# Editing a minibinder against MMS19

The target is the MMS19 nucleotide excision repair protein from Aureobasidium.

Target sequence: MSDIQLYLVEADKNKDEARRLAARSAAALANGDLKLVELIENAGEYINHEDATMRIKSLSYLADVLEQVAPKVLKGQQRNLLCGFILTRVSDDSEGTGHCARALMALERLGKWDSDTAANIANTWVIPVQLGSEARD

Starting binder sequence: MYEHIIKRLEEIKEEVENERLKEIIEEAIEAIKNGDKEKLRELVYELLDMPVSKSGKEKKIEQIAPLLMFAMVGGDKQAEKYTEILRKRR

Predicted complex (target, then binder):
């Protein structure tokens, strides 16, 4: 059973245990026991789940993992991959938006974004402002 | 199936100059059509190990790996959103 599967069971019952399971995944990334692609694939079933609760918990897991990743564990291209993956989730579920923000802040803590990546992040948050602006025409 | 991902990959292929990247994109499109997740995984690993160019012309290369991951995890909706984020809506 993958760490995310165990995390999903514990998330509502024992937040400390859920966060410990995410820390175990973060340590596995550092050790090379877990590859980034495997982390994302393991999350994929739940992040795309038809039940919003499962999607939200999956985003909580990723945020918890990334908040506990040590410096220099993730290469710049790996951080960019995670950024792209997370950015597409910001508007999915209002409750999940906070976890996406946590995950992106964790990635920023691990390394400064270039101007294009910073712009992509900003574009993700523009949708509500853009809708108001379009009404003027 | 996965029309947004394939379309975006074809657009990137036309804009990159690196021959290995063109080959990776072509192999990825074929793997997507065939449902070959193991091939896609191998291509993502290769992309993540490639040197990152600091030139402006090659910044679209950073989009390739996310698109492949969207194909692997069944996220064509995510790829559509990703493309919208990267393209100005107007």
């Amino acid at each position: 059973m993958s760490d995310i599967q165990l995390y999903l069971v514990e998330a509502d019952k024992n937040k400390d245990e859920a966060r410990r399971l995410a820390a175990r995944s973060a340590a596995a990334l550092a050790n090379g026991d877990l590859k980034l692609v495997e982390l994302i694939e393991n999350a994929g079933e739940y992040i795309n789940h038809e039940d919003a609760t499962m999607r939200i918990k999956s985003l909580s897991y990723l945020a918890d993992v990334l908040e506990q990743v040590a410096p220099k564990v993730l290469k710049g291209q790996q951080r960019n991959l995670l950024c792209g993956f997370i950015l597409t989730r910001v508007s999915d579920d209002s409750e999940g938006t906070g976890h996406c923000a946590r995950a992106l802040m964790a990635l920023e803590r691990l390394g400064k974004w270039d101007s294009d990546t910073a712009a992509n992040i900003a574009n993700t948050w523009v949708i509500p402002v853009q809708l108001g602006s379009e009404a003027r025409d | 199936m996965y029309e947004h991902i394939i379309k975006r990959l074809e657009e990137i292929k036309e804009e990159v100059e690196n021959e290995r990247l063109k080959e990776i994109i072509e192999e990825a499109i074929e793997a997507i059509k065939n449902g070959d997740k193991e091939k896609l995984r191998e291509l993502v690993y290769e992309l993540l190990d490639m040197p990152v160019s600091k030139s402006g012309k090659e910044k679209k290369i950073e989009q390739i790996a996310p698109l492949l991951m969207f194909a692997m995890v069944g996220g064509d909706k995510q790829a559509e959103k990703y493309t919208e984020i990267l393209r100005k809506r107007r």

All structures and outcomes described here were computed, not measured, with each design judged by its predicted interface.

## Trial 1: Leu48 to His, Lys59 to Ile, Leu86 to Tyr

The binder's Leu48, in helix 3, lay against target Gln77, Gln78 and Leu81. Its loop residue Lys59 formed a salt bridge with target Asp116, and Leu86, in helix 5, grazed target Asn120.

Together, the edits were predicted to impair binding severely. No reliable complex emerged, so the loss of hydrophobic packing and of a charge pair are only possible causes. The starting design was retained.

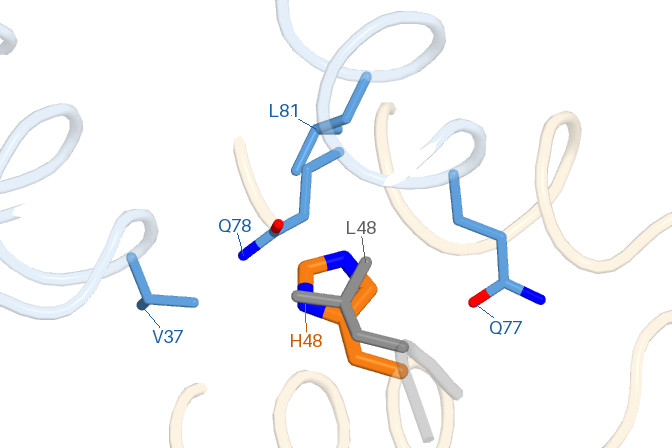
Binder Leu48 to His, with the old side chain in gray, the new one in orange, and target Val37, Gln77, Gln78 and Leu81 in blue. The close-ups each come from a single predicted structure, whose polar contacts are dashed; a bond that most other predictions lack is treated as absent in the text.

## Trial 2: Arg41 to Asn

Arg41, in the binder's helix 3, rested on target Val37 and formed a salt bridge with target Glu41.

The asparagine variant ranked far lower and could not be placed on the target with confidence. Short and neutral, asparagine probably supplied neither the reach nor the charge this site favors.

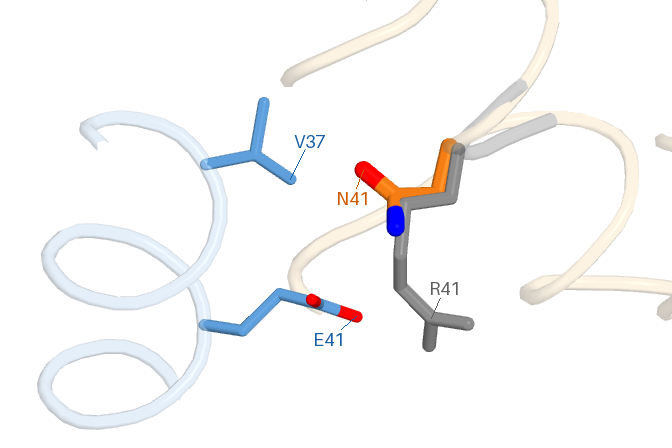
Binder Arg41 to Asn, overlaid on the earlier design's pose, near target Val37 and Glu41.

## Trial 3: Asp49 to Leu, Val52 to Thr, Ala65 to Glu

On the binder, Asp49 in helix 3 paired with target Lys75, Val52 in the following loop touched target Gln77, and Ala65 in helix 4 brushed target Leu81.

The predicted effect was strongly negative, leaving no dependable binding mode. Removing a salt bridge or putting a carboxylate beside a leucine could each have hurt, but the trial did not separate them.

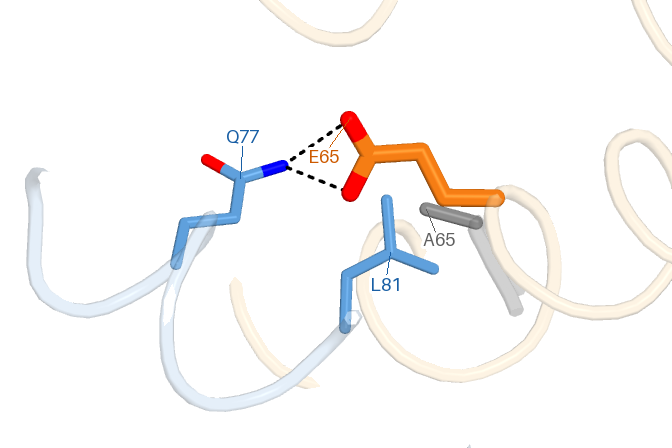
Binder Ala65 to Glu beside target Gln77 and Leu81.

## Trial 4: Arg41 to Leu

This edit put a hydrophobic side chain where binder Arg41 met target Val37 and Glu41.

It was computed to be highly unfavorable, with no trustworthy pose. Leucine might suit the valine but cannot pair with the glutamate, suggesting that nonpolar contact alone was insufficient.

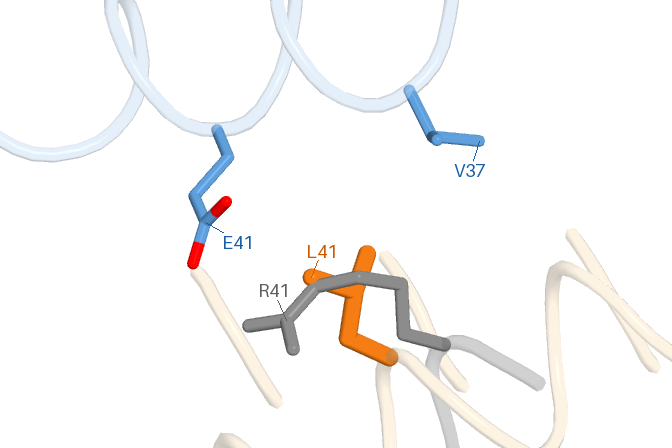
Binder Arg41 to Leu with target Val37 and Glu41.

## Trial 5: Arg41 to Lys, Val52 to Asn, Glu62 to Gly

Binder Arg41 bridged to target Glu41, and binder Val52 touched target Gln77. Glu62, in the binder's helix 4, sat near the similarly charged target Asp114.

The combination ranked far lower. Lys41 kept the salt bridge, Asn52 hydrogen-bonded to target Gln77 and Gly62 skimmed that residue, while binder Leu48 lost its backbone hydrogen bond to it. Glycine may have destabilized the helix, though no single edit can be blamed.

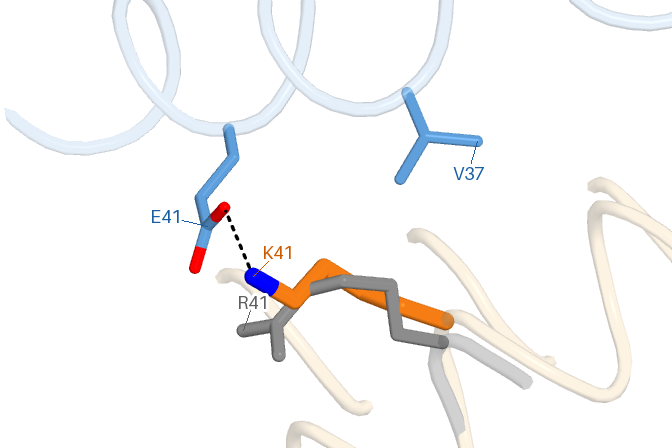
Binder Arg41 to Lys with target Val37 and Glu41.

## Trial 6: Glu58 to Lys

Glu58, in a binder loop, had no consistent contact with the target.

Reversing its charge was predicted to be neutral, and the edit was not kept. Lys58 gained a salt bridge with target Asp114, but binder Lys59 lost its own with target Asp116. The gain and loss may have cancelled.

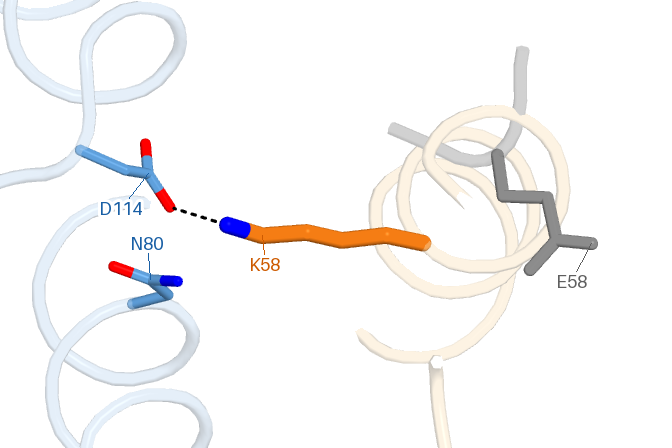
Binder Glu58 to Lys near target Asn80 and Asp114.

## Trial 7: Lys81 to Gly

From helix 5, binder Lys81 leaned on target Thr88 and paired with target Asp92.

Glycine was predicted to be deleterious. It kept neither contact, and new packing farther along the helix, against target Ile121 and Trp125, apparently did not compensate. Glycine's flexibility may have added to the cost.

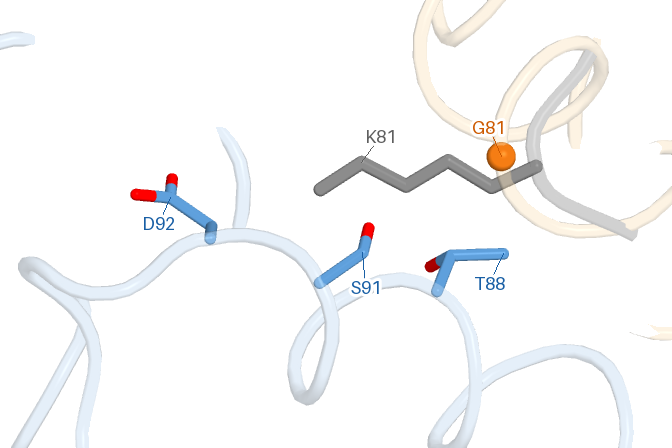
Binder Lys81 to Gly near target Thr88, Ser91 and Asp92.

## Trial 8: Leu48 to Phe

Binder Leu48 nestled among target Gln77, Gln78 and Leu81, making a backbone hydrogen bond to Gln77.

The predicted effect was large and negative. Phe48 still touched both glutamines but lost the hydrogen bond and the leucine contact. The rigid ring probably fitted this spot less well than leucine's smaller, branched side chain.

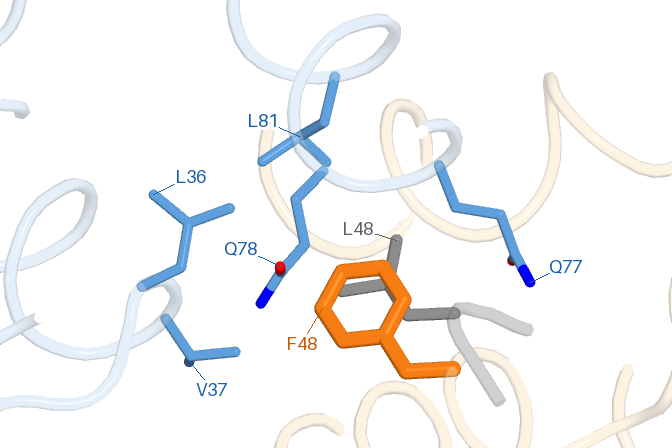
Binder Leu48 to Phe among target Leu36, Val37, Gln77, Gln78 and Leu81.

## Trial 9: Arg89 to Leu

Arg89, at the end of the binder's helix 5, made no lasting target contact.

The variant ranked about level with the starting design, which remained the best design so far. Leu89 settled against target Asn120, but a nonpolar group beside a polar amide probably offered little.

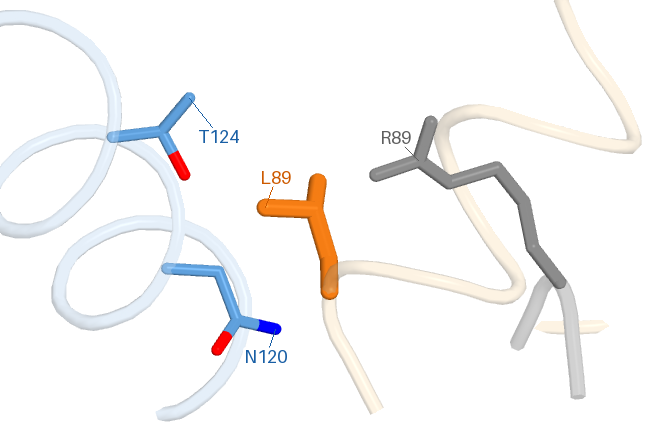
Binder Arg89 to Leu near target Asn120 and Thr124, with the old binder overlaid on the new pose.

## Trial 10: Ile61 to Val, Pro66 to Asn, Gln78 to Glu

In the binder's helix 4, Ile61 had no regular target partner and Pro66 rested on target Leu81. In helix 5, Gln78 hydrogen-bonded to target Thr88 and Arg89.

The edits were predicted to improve binding, and all three were carried forward. Glu78 formed a salt bridge with target Arg89, Asn66 hydrogen-bonded to the backbone of target Leu81, and Val61 just reached target Gln77. Binder Glu62 also gained a hydrogen bond to target Asn80, although backbone bonds to target Gln77 disappeared. The new polar pairings, or removing a proline from a helix, could explain the shared gain.

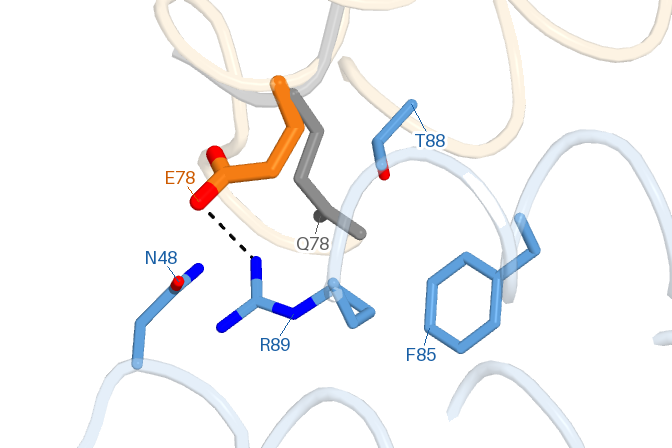
Binder Gln78 to Glu with target Asn48, Phe85, Thr88 and Arg89.

## Trial 11: Lys59 to Arg

In the best design so far, binder Lys59 lay against target Asp116.

Arginine made no appreciable difference to predicted binding and was not adopted. It formed salt bridges with target Asp114 and Asp116 and a hydrogen bond to target Thr117, so the contacts do not explain the flat result.

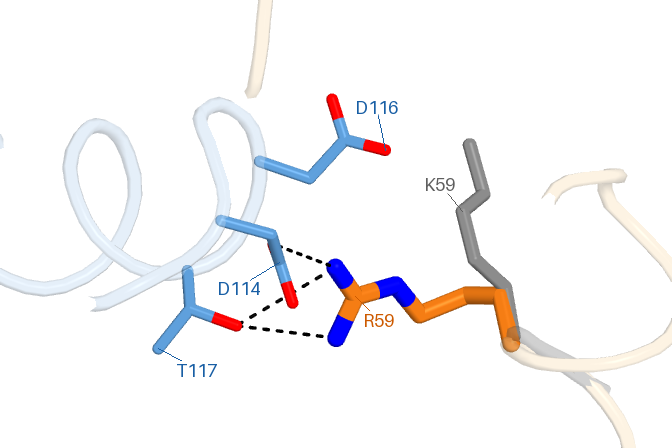
Binder Lys59 to Arg with target Asp114, Asp116 and Thr117.

## Trial 12: Leu48 to Phe

This edit recurred in the updated binder, where Leu48 touched target Gln77 and Leu81.

The variant ranked lower. Phe48 retained those neighbors and added target Leu36 and Gln78. Touching more residues need not mean fitting better, and the ring's bulk was again a plausible problem.

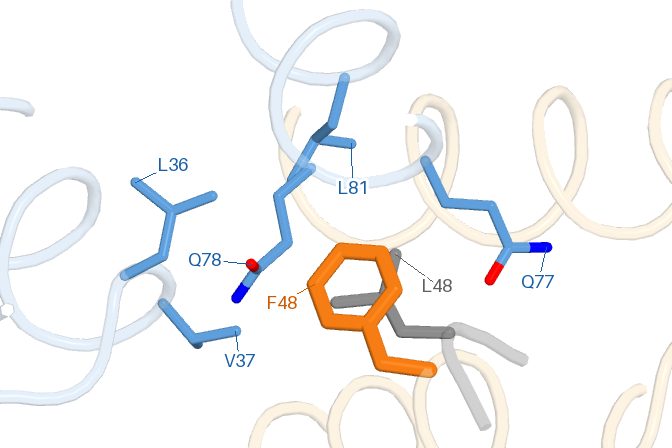
Binder Leu48 to Phe beside target Leu36, Val37, Gln77, Gln78 and Leu81.

## Trial 13: Asn66 to Ile

Binder Asn66 sat against target Leu81 and hydrogen-bonded to its backbone.

Isoleucine was computed to be very unfavorable. It preserved the packing, but its side chain cannot form hydrogen bonds. This single edit suggests that the polar link mattered, although isoleucine's branched shape may also have fitted poorly.

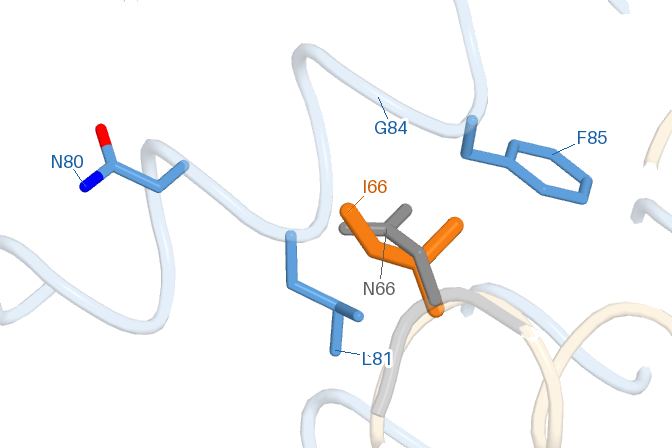
Binder Asn66 to Ile near target Asn80, Leu81, Gly84 and Phe85.

## Trial 14: Tyr45 to Glu

Tyr45, in the binder's helix 3, lay across target Lys35 and Val37.

The predicted effect was positive, and the edit joined the best design so far. Glu45 touched only target Val37, while binder Val73 gained contact with target Glu41 and Phe85. A negative charge may suit the neighborhood of target Lys35, but no salt bridge appeared, and a subtle reseating of the binder is also possible.

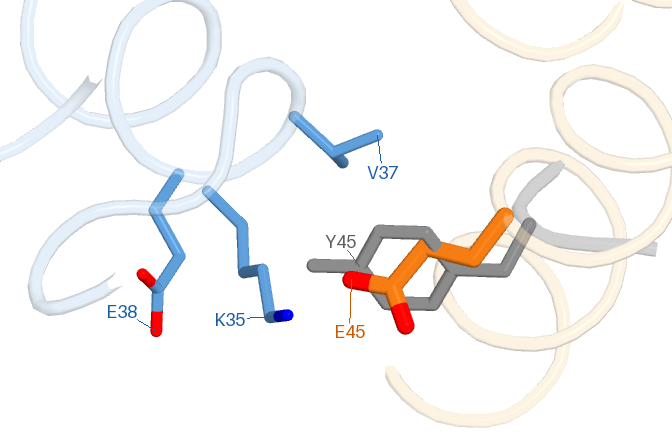
Binder Tyr45 to Glu near target Lys35, Val37 and Glu38.

## Trial 15: Lys59 to Arg

Binder Lys59 now paired with target Asp114 and hydrogen-bonded to target Thr117.

The edit was again predicted to be neutral, so lysine stayed. Arginine kept both interactions and added a hydrogen bond to target Asn80. Either positive side chain seemed adequate for this acidic patch.

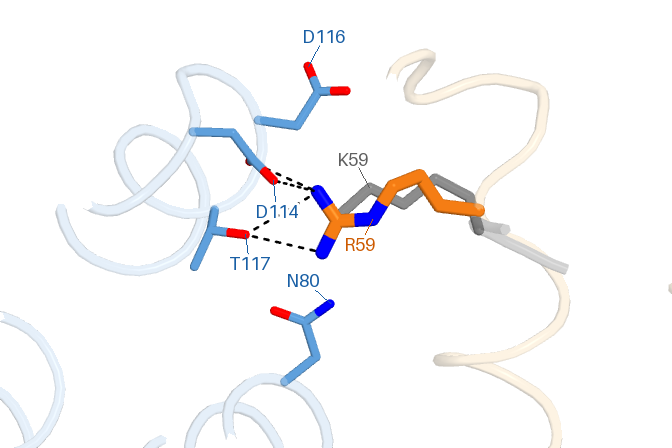
Binder Lys59 to Arg with target Asn80, Asp114, Asp116 and Thr117.

## Trial 16: Tyr82 to Phe

Tyr82, in the binder's helix 5, covered target Gly84.

Removing its hydroxyl was predicted to impair binding. Phe82 still met that glycine and also touched target Thr88. No hydrogen bond to the target was lost, leaving the drop unexplained by the contacts.

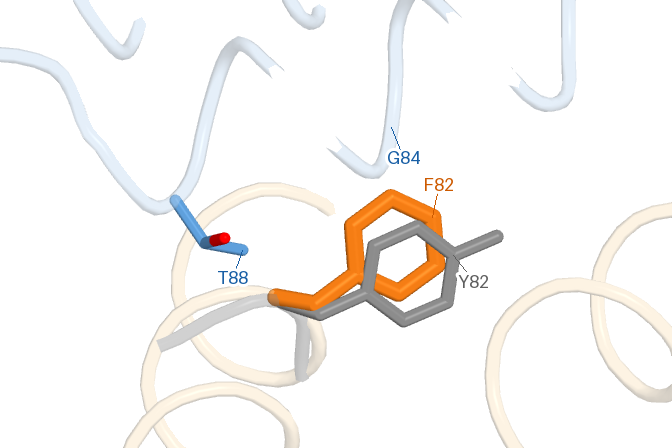
Binder Tyr82 to Phe beside target Gly84 and Thr88.

## Trial 17: Lys59 to Leu, Val61 to Ala, Asn66 to Ile

On the binder, Lys59 engaged target Asp114 and Thr117, Val61 grazed target Gln77, and Asn66 hydrogen-bonded to the backbone of target Leu81.

This variant ranked far lower. Leu59 only brushed target Asp116, Ala61 had no stable contact, and Ile66 met target Leu81 without the hydrogen bond. Ile66 had already been costly alone, and losing lysine's charge may have contributed.

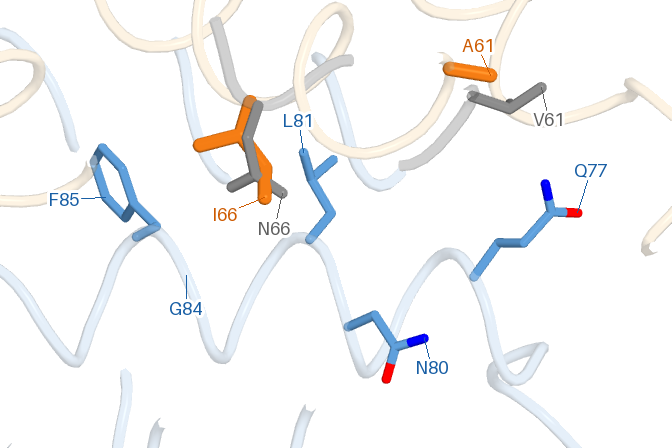
Binder Asn66 to Ile and Val61 to Ala near target Gln77, Asn80, Leu81, Gly84 and Phe85.

## Trial 18: Gly56 to Pro

Gly56, in the loop between the binder's helices 3 and 4, had no persistent target contact.

Proline was predicted to be beneficial and was kept. It rested against target Asp116, while binder Pro51 gained a backbone hydrogen bond to target Gln77 and binder Val52 met target Gly76. Binder Glu62 switched its hydrogen bond from target Asn80 to Gln77. Proline restricts backbone motion, so it may have held the loop in a shape suited to the target.

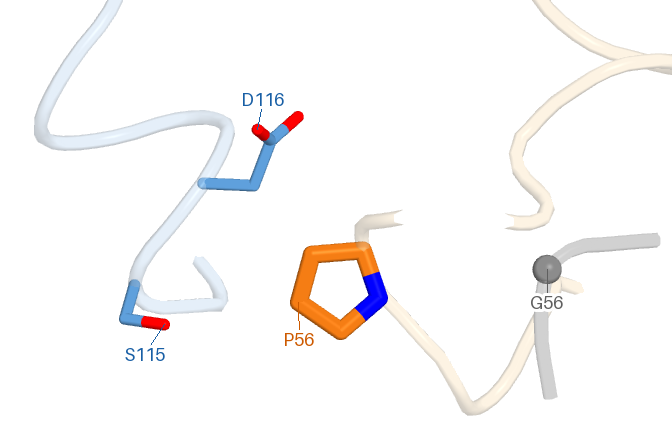
Binder Gly56 to Pro near target Ser115 and Asp116, with the old binder overlaid on the new pose.

## The final design

The overall best design carried Tyr45 to Glu, Gly56 to Pro, Ile61 to Val, Pro66 to Asn and Gln78 to Glu. It ranked far higher than the start, and its interface was predicted with confidence.

Final binder sequence: MYEHIIKRLEEIKEEVENERLKEIIEEAIEAIKNGDKEKLRELVEELLDMPVSKSPKEKKVEQIANLLMFAMVGGDKEAEKYTEILRKRR

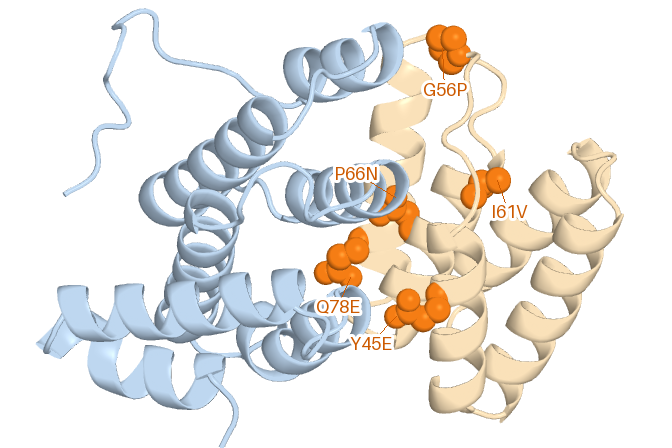
The final complex, with the target in pale blue, the binder in pale orange and side chains that differ from the start as orange spheres.

## What this target wants from a binder

The predictions favor a nonpolar center, with binder Val44, Leu48 and Met69 covering the patch formed by target Val37, Ile40 and Leu81. Binder Phe70, Val73 and Ile85 extended that surface toward target Phe85 and Leu87, though of all these binder positions only 48 was varied. Nearby, the binder did best with asparagine at 66, bonded to the backbone of target Leu81, and tyrosine at 82, over target Gly84.

Around this center, the predictions favor complementary charges: binder Arg41 with target Glu41, binder Asp49 with target Lys75, binder Glu78 with target Arg89, and lysine or arginine at binder position 59 near target Asp114 and Asp116. On the binder, they also prefer glutamate to tyrosine at 45 and proline to glycine at 56.

They argue against phenylalanine at binder positions 48 and 82, asparagine or leucine at 41, isoleucine at 66 and glycine at 81. Extra contacts alone were a poor guide, since several edits added them without improving predicted binding.